Mutating an antibody Fv against a Lachnospiraceae PRD domain-containing protein

The target, a PRD domain-containing protein from Lachnospiraceae (possibly a single domain of it): MKNLFRMRDFLTHLKFFAARVFDHMEYKDTMQEIYKVMVEQNENAFSGVKKIAEYIKKQYNYKLTIDEQLYLLIHIKRILDEQTK

The starting Fv, numbered sequentially along each chain: VH: QVHLVQSGSELKKPGASVKVSCKASGYNFISFFMKWVRQAPGQGLEWMGWILTISGRSAYAQGFTGRFVFSLDTSVDTAFLEISSLKTEDTGIYYCATHVILLPTPSQPEPTSKDVWGRGTLVTVSS VL: QSVLTQPPSASGTPGQSVNISCSGSSSNIGSNNVYWYQQLPGTAPKLLIYRNNNRPSGVPDRFSGSKSDTSASLAISGLRSEDEADYYCATQDDSLRTWLFGGGTKLTVL

All structures and binding effects here came from computed models of the complex and their interfaces, and none was measured.

1. Heavy-chain S55→Y, in CDR-H2, greatly reduced predicted binding relative to the starting design. The serine had made no consistent contact with the target, and the variant could not be placed on the target reliably, so the contacts offered no explanation. One possibility is that a bulky ring did not fit beside the target helix carrying E33 and V37. The starting design remained the running best.

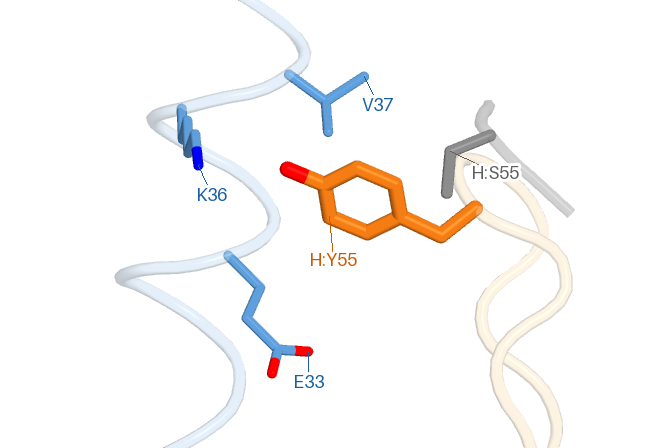
Heavy-chain S55→Y near target E33, K36 and V37, with the old side chain in gray, the new one in orange and target residues in blue. Each close-up shows one of several predicted models, with close polar atoms joined by dashes; the discussion ignores those that don't recur across predictions.

2. Heavy-chain F32→D + E110→G, in CDR-H1 and CDR-H3, sharply reduced predicted binding and was dropped. Heavy-chain F32 had rested on a hydrophobic patch formed by target I34, M38 and I74, while heavy-chain E110 had touched target F17 and formed a salt bridge with target R20. No dependable binding geometry emerged for the variant. Burying an aspartate against nonpolar side chains is costly, and glycine cannot make a salt bridge, so either mutation could have been responsible.

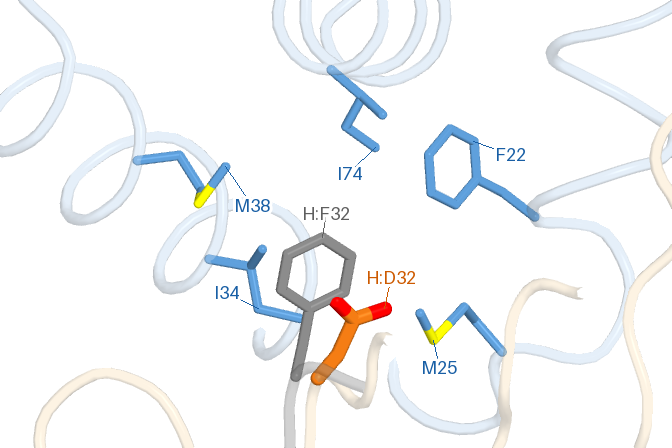
Heavy-chain F32→D overlaid on the earlier design's pose, with target F22, M25, I34, M38 and I74.

3. With heavy-chain I30→F, in CDR-H1, predicted binding improved. The isoleucine had touched only target I74, whereas the phenylalanine also reached target M38 and K77. The larger ring probably covered more of the hydrophobic patch, along with the nonpolar stem of the lysine. Although heavy-chain P111 lost its contact with target V21, this variant became the running best.

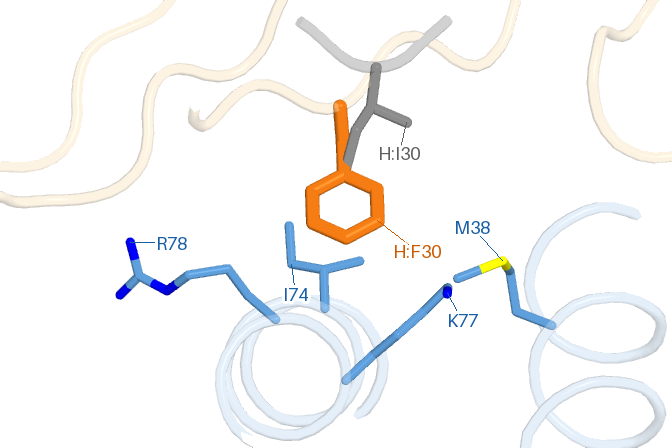
Heavy-chain I30→F beside target M38, I74, K77 and R78.

4. Heavy-chain F30→K + L52→I, in CDR-H1 and CDR-H2, left predicted binding greatly reduced. In the running best, heavy-chain F30 had lain against target M38, I74 and K77, and heavy-chain L52 against target E33 and I34. The variant's placement was too uncertain to read new contacts from. Lysine would have brought a positive charge to a largely nonpolar spot near target K77, and isoleucine, which branches closer to the backbone than leucine, may have fitted less well. Neither mutation was kept.

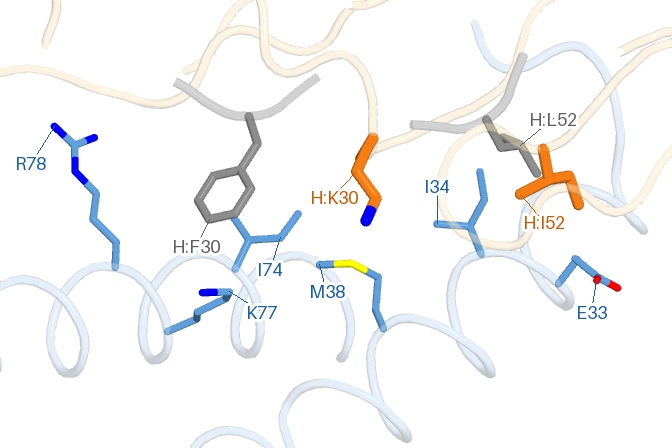
Heavy-chain F30→K + L52→I with target E33, I34, M38, I74, K77 and R78.

5. Heavy-chain I54→V + P111→I, in CDR-H2 and CDR-H3, improved predicted binding. The shorter valine held on to target I34 and V37 but gave up M38. The proline had touched target F17 and Y71, and the isoleucine replacing it lay along target Y71, I74 and H75, on one face of a helix. Elsewhere, heavy-chain E110 gained a hydrogen bond to target Y71 and heavy-chain L52 reached target T30. Against that, heavy-chain L103 left target R78, and heavy-chain D115 came close to the like-charged target E26. Better packing along the helix is a plausible cause of the gain, but the mutations were not tested separately. Both joined heavy-chain F30 in the running best.

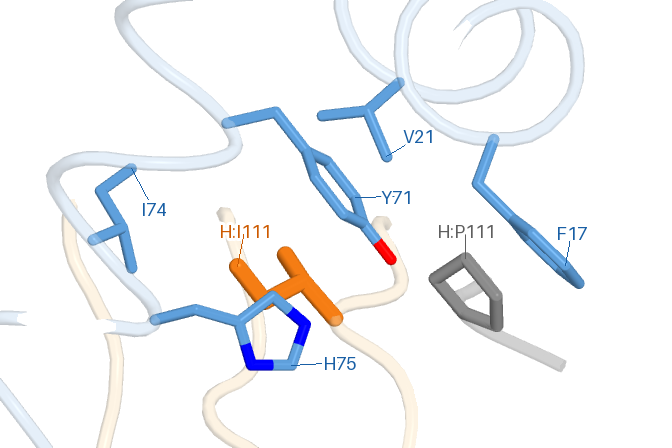
Heavy-chain P111→I among target F17, V21, Y71, I74 and H75.

6. After heavy-chain F33→P + L52→D, in CDR-H1 and CDR-H2, predicted binding was severely reduced. The phenylalanine had leaned on target E26 and Y27, and the leucine on target T30, E33 and I34. The variant yielded no trustworthy complex. Proline removed an aromatic surface and may have distorted the backbone, while aspartate would have put a negative charge near target E33. The running best stayed as it was.

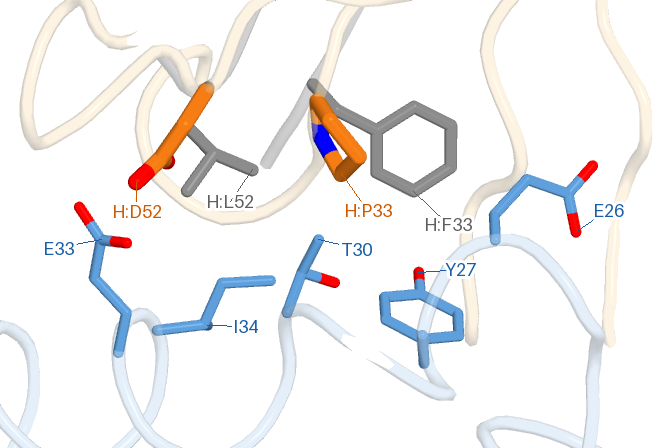
Heavy-chain F33→P + L52→D overlaid on the earlier design's pose, with target E26, Y27, T30, E33 and I34.

7. Heavy-chain H99→K + E110→Q, both in CDR-H3, reduced predicted binding by a wide margin. The histidine had contacted target H24 and Y27, with a hydrogen bond to the latter. Lysine still touched target H24 but left Y27 and bonded to the backbone of target D23. Glutamine preserved the glutamate's contacts with target F17 and Y71 but lost those with target H13. The salt bridge from heavy-chain K35 to target E26 also disappeared, and light-chain Y35 switched its hydrogen bond from the target M25 backbone to target D23. This disturbance of the polar network apparently outweighed the relief of heavy-chain D115 separating from target E26, and the pair was discarded.

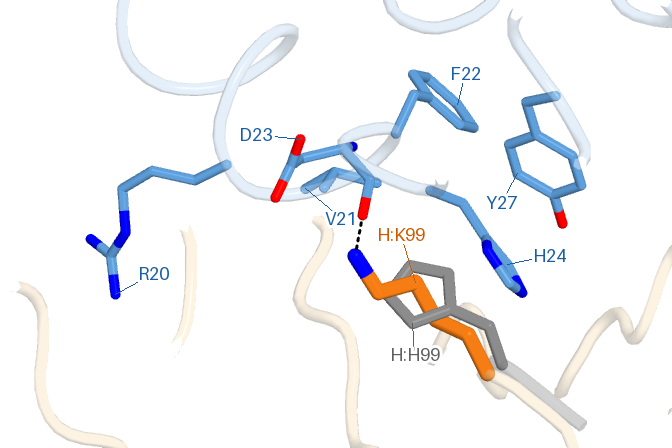
Heavy-chain H99→K with target R20, V21, F22, D23, H24 and Y27.

8. For heavy-chain I111→M + light-chain N32→Q, in CDR-H3 and CDR-L1, predicted binding was greatly reduced. Methionine touched target Y71, I74 and H75 just as isoleucine had, but glutamine did not retain the asparagine's hydrogen bond to target K28. Heavy-chain F33 also moved from target E26 and Y27 to M25, and heavy-chain H99 traded its hydrogen bond with target Y27 for one with the target V21 backbone. The lost bonds or methionine's greater flexibility could have contributed. Neither mutation was carried forward.

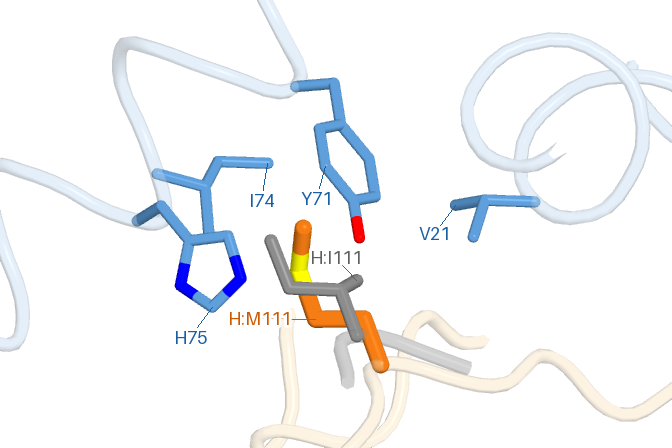
Heavy-chain I111→M beside target V21, Y71, I74 and H75.

9. Heavy-chain F30→I + light-chain Q92→R, in CDR-H1 and CDR-L3, gave improved predicted binding. Heavy-chain position 30 returned to its starting residue and once more touched only target I74. The glutamine had contacted target K28 and hydrogen-bonded to target D29, whereas arginine lay against both and formed a salt bridge with D29, despite the nearby positive charge of K28. Since phenylalanine had outperformed isoleucine in variant 3, the arginine was the likelier source of the gain, though it was never introduced alone. The running best took both mutations.

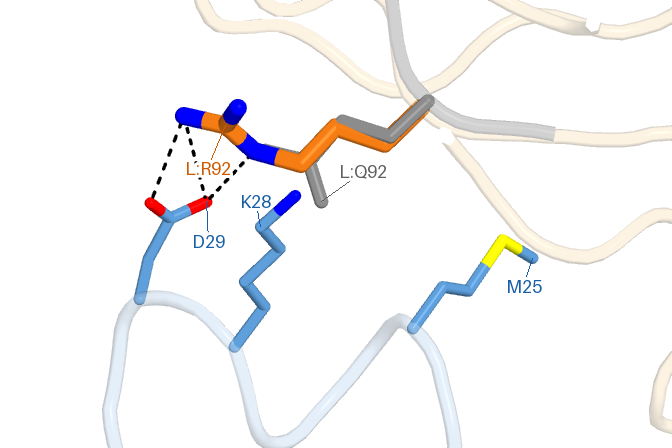
Light-chain Q92→R with target M25, K28 and D29.

10. Heavy-chain L52→I + P104→L, in CDR-H2 and CDR-H3, strongly reduced predicted binding and was set aside. Isoleucine at position 52 kept target T30 but lost E33 and I34. The proline's backbone had hydrogen-bonded to target R78, which its replacement only grazed, and heavy-chain E110 lost its bond to target Y71. Removing the proline may have loosened the long CDR-H3 loop. Both variants containing heavy-chain L52→I fared badly, which made that mutation suspect, but each carried a second change.

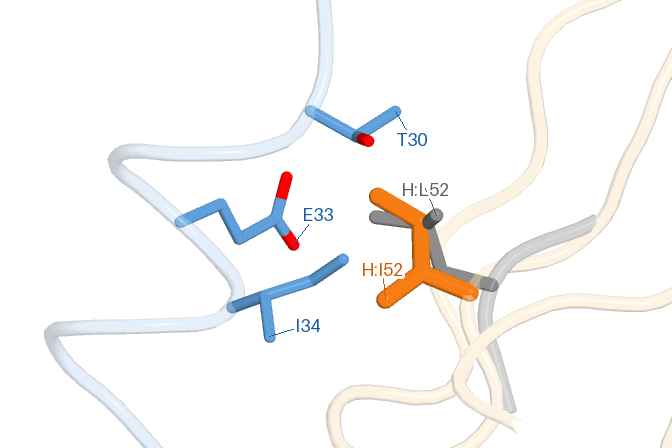
Heavy-chain L52→I next to target T30, E33 and I34.

11. With light-chain N32→R + R51→L, in CDR-L1 and CDR-L2, predicted binding was greatly reduced. The asparagine had hydrogen-bonded to target K28, and the original arginine had formed a salt bridge with target D23. The variant had no reliable modelled orientation, but electrostatics suggested a reason: a positive charge was added near target K28 and another was removed from beside target D23. The running best was retained.

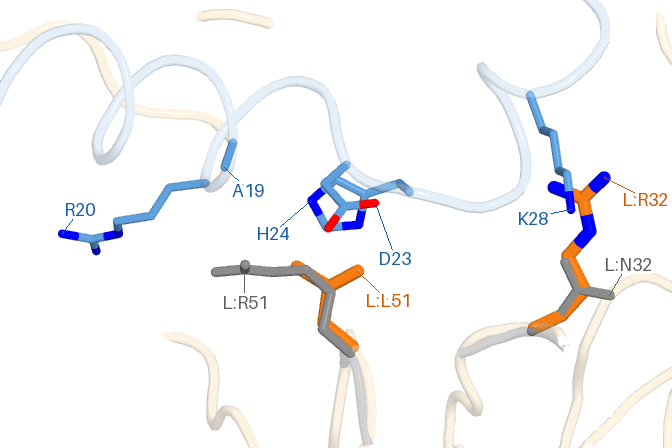
Light-chain N32→R + R51→L overlaid on the earlier design's pose, with target A19, R20, D23, H24 and K28.

12. Light-chain R92→D, in CDR-L3, sharply reduced predicted binding and was not kept. The salt bridge to target D29 vanished, and the short aspartate merely brushed target K28 without pairing with it. The Fv shifted on the target, separating heavy-chain W47 from target M25 and costing heavy-chain R57 its packing against target E33. This single mutation suggested that the position was better served by reaching and complementing target D29 than by offering a charge opposite to target K28.

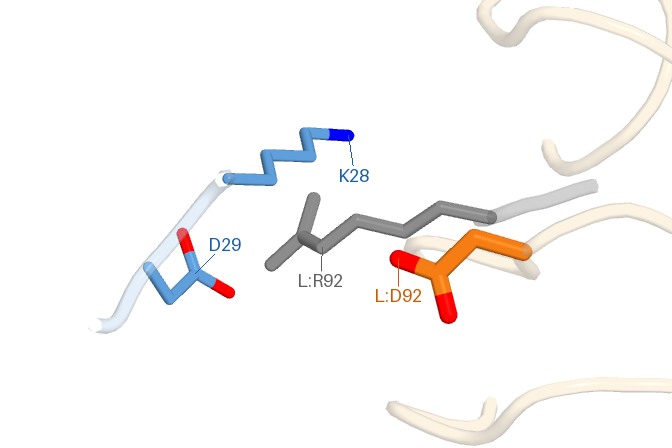
Light-chain R92→D with target K28 and D29.

13. Heavy-chain S55→N, in CDR-H2, left predicted binding essentially unchanged. By this stage the serine was hydrogen-bonded to target E33, and asparagine made an equivalent bond. One small polar group seemed to substitute for another, and the running best kept its serine.

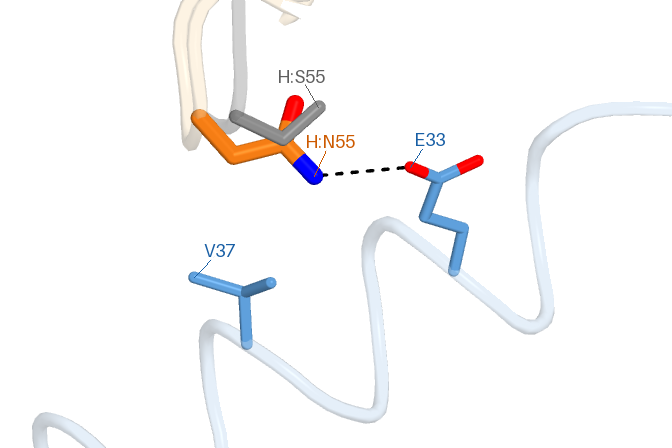
Heavy-chain S55→N near target E33 and V37.

14. With heavy-chain S55→T, predicted binding was about the same as in the running best. Threonine preserved the hydrogen bond to target E33 and added some packing against it, with no evident benefit, so serine stayed. Together with variants 1 and 13, this pointed to a site that tolerated small polar residues but not a large ring, although tyrosine was tested in an earlier background.

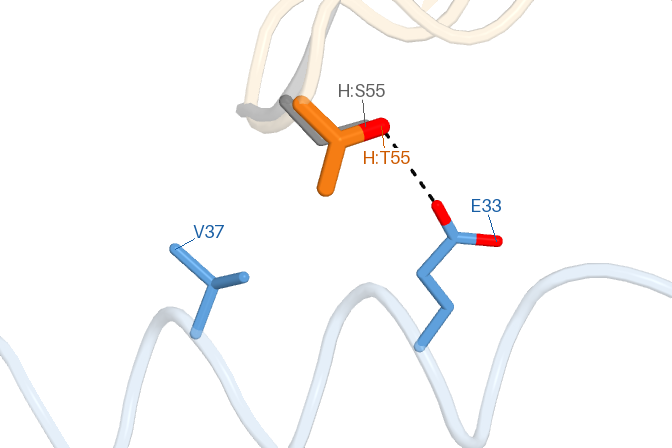
Heavy-chain S55→T near target E33 and V37.

15. Heavy-chain R57→Q, in CDR-H2, greatly reduced predicted binding. The arginine had lain against target E33 and formed a salt bridge with it, while neutral glutamine found no lasting partner. Heavy-chain S55 also lost its bond to target E33, heavy-chain L52 left target I34, and heavy-chain H99 lost its bond to target Y27. A new contact between heavy-chain I101 and target V21 did not compensate. The salt bridge probably helped hold CDR-H2 against the helix, and the arginine was retained.

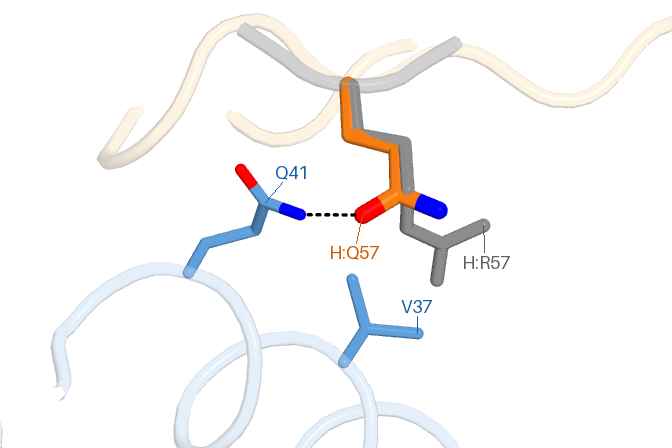
Heavy-chain R57→Q, with the earlier binder overlaid on the new pose and target V37 and Q41 drawn.

The best design overall was variant 9, whose predicted binding was greatly improved over the start and whose interface was modelled with confidence. Because heavy-chain position 30 had reverted, it differed from the start only by heavy-chain I54→V + P111→I and light-chain Q92→R.

Its sequence: VH: QVHLVQSGSELKKPGASVKVSCKASGYNFISFFMKWVRQAPGQGLEWMGWILTVSGRSAYAQGFTGRFVFSLDTSVDTAFLEISSLKTEDTGIYYCATHVILLPTPSQPEITSKDVWGRGTLVTVSS VL: QSVLTQPPSASGTPGQSVNISCSGSSSNIGSNNVYWYQQLPGTAPKLLIYRNNNRPSGVPDRFSGSKSDTSASLAISGLRSEDEADYYCATRDDSLRTWLFGGGTKLTVL

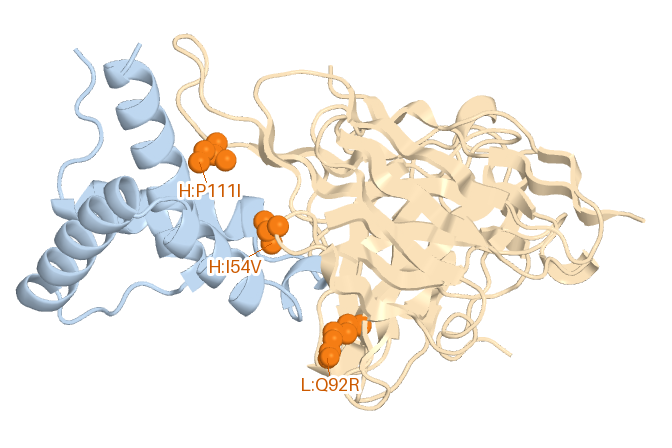
The whole final complex, with the target in pale blue, the binder in pale orange and the side chains that differ from the start as orange spheres.

On the target's helices, the predictions favored nonpolar side chains: an aromatic ring at heavy-chain 32 against target I34, M38, L70 and I74, leucine at heavy-chain 52 against target T30, E33 and I34, valine at heavy-chain 54 against target I34 and V37, and isoleucine at heavy-chain 111 along target Y71, I74 and H75. Heavy-chain 30 accepted isoleucine or phenylalanine. The ring did better in the direct comparison but was never combined with light-chain R92.

Around that core, they favored positive charges facing the target's acidic residues. Single mutations supported heavy-chain R57 with target E33 and light-chain R92 with target D29, and the final model also paired light-chain R51 with target D23 and heavy-chain K35 with target E26. Hydrogen bonds completed the pattern: heavy-chain H99 to target Y27, heavy-chain E110 to target Y71, the heavy-chain P104 backbone to target R78, light-chain N32 to target K28, and a small polar residue at heavy-chain 55 to target E33.

The predictions most clearly disfavored neutralizing heavy-chain R57, reversing the charge of light-chain R92 and putting a bulky ring at heavy-chain 55. Variants that placed charges at the nonpolar positions, added or removed a proline at heavy-chain 33 or 104, or replaced heavy-chain H99, heavy-chain E110 or light-chain N32 also fared poorly, but those mutations came in pairs, so their individual costs remained uncertain.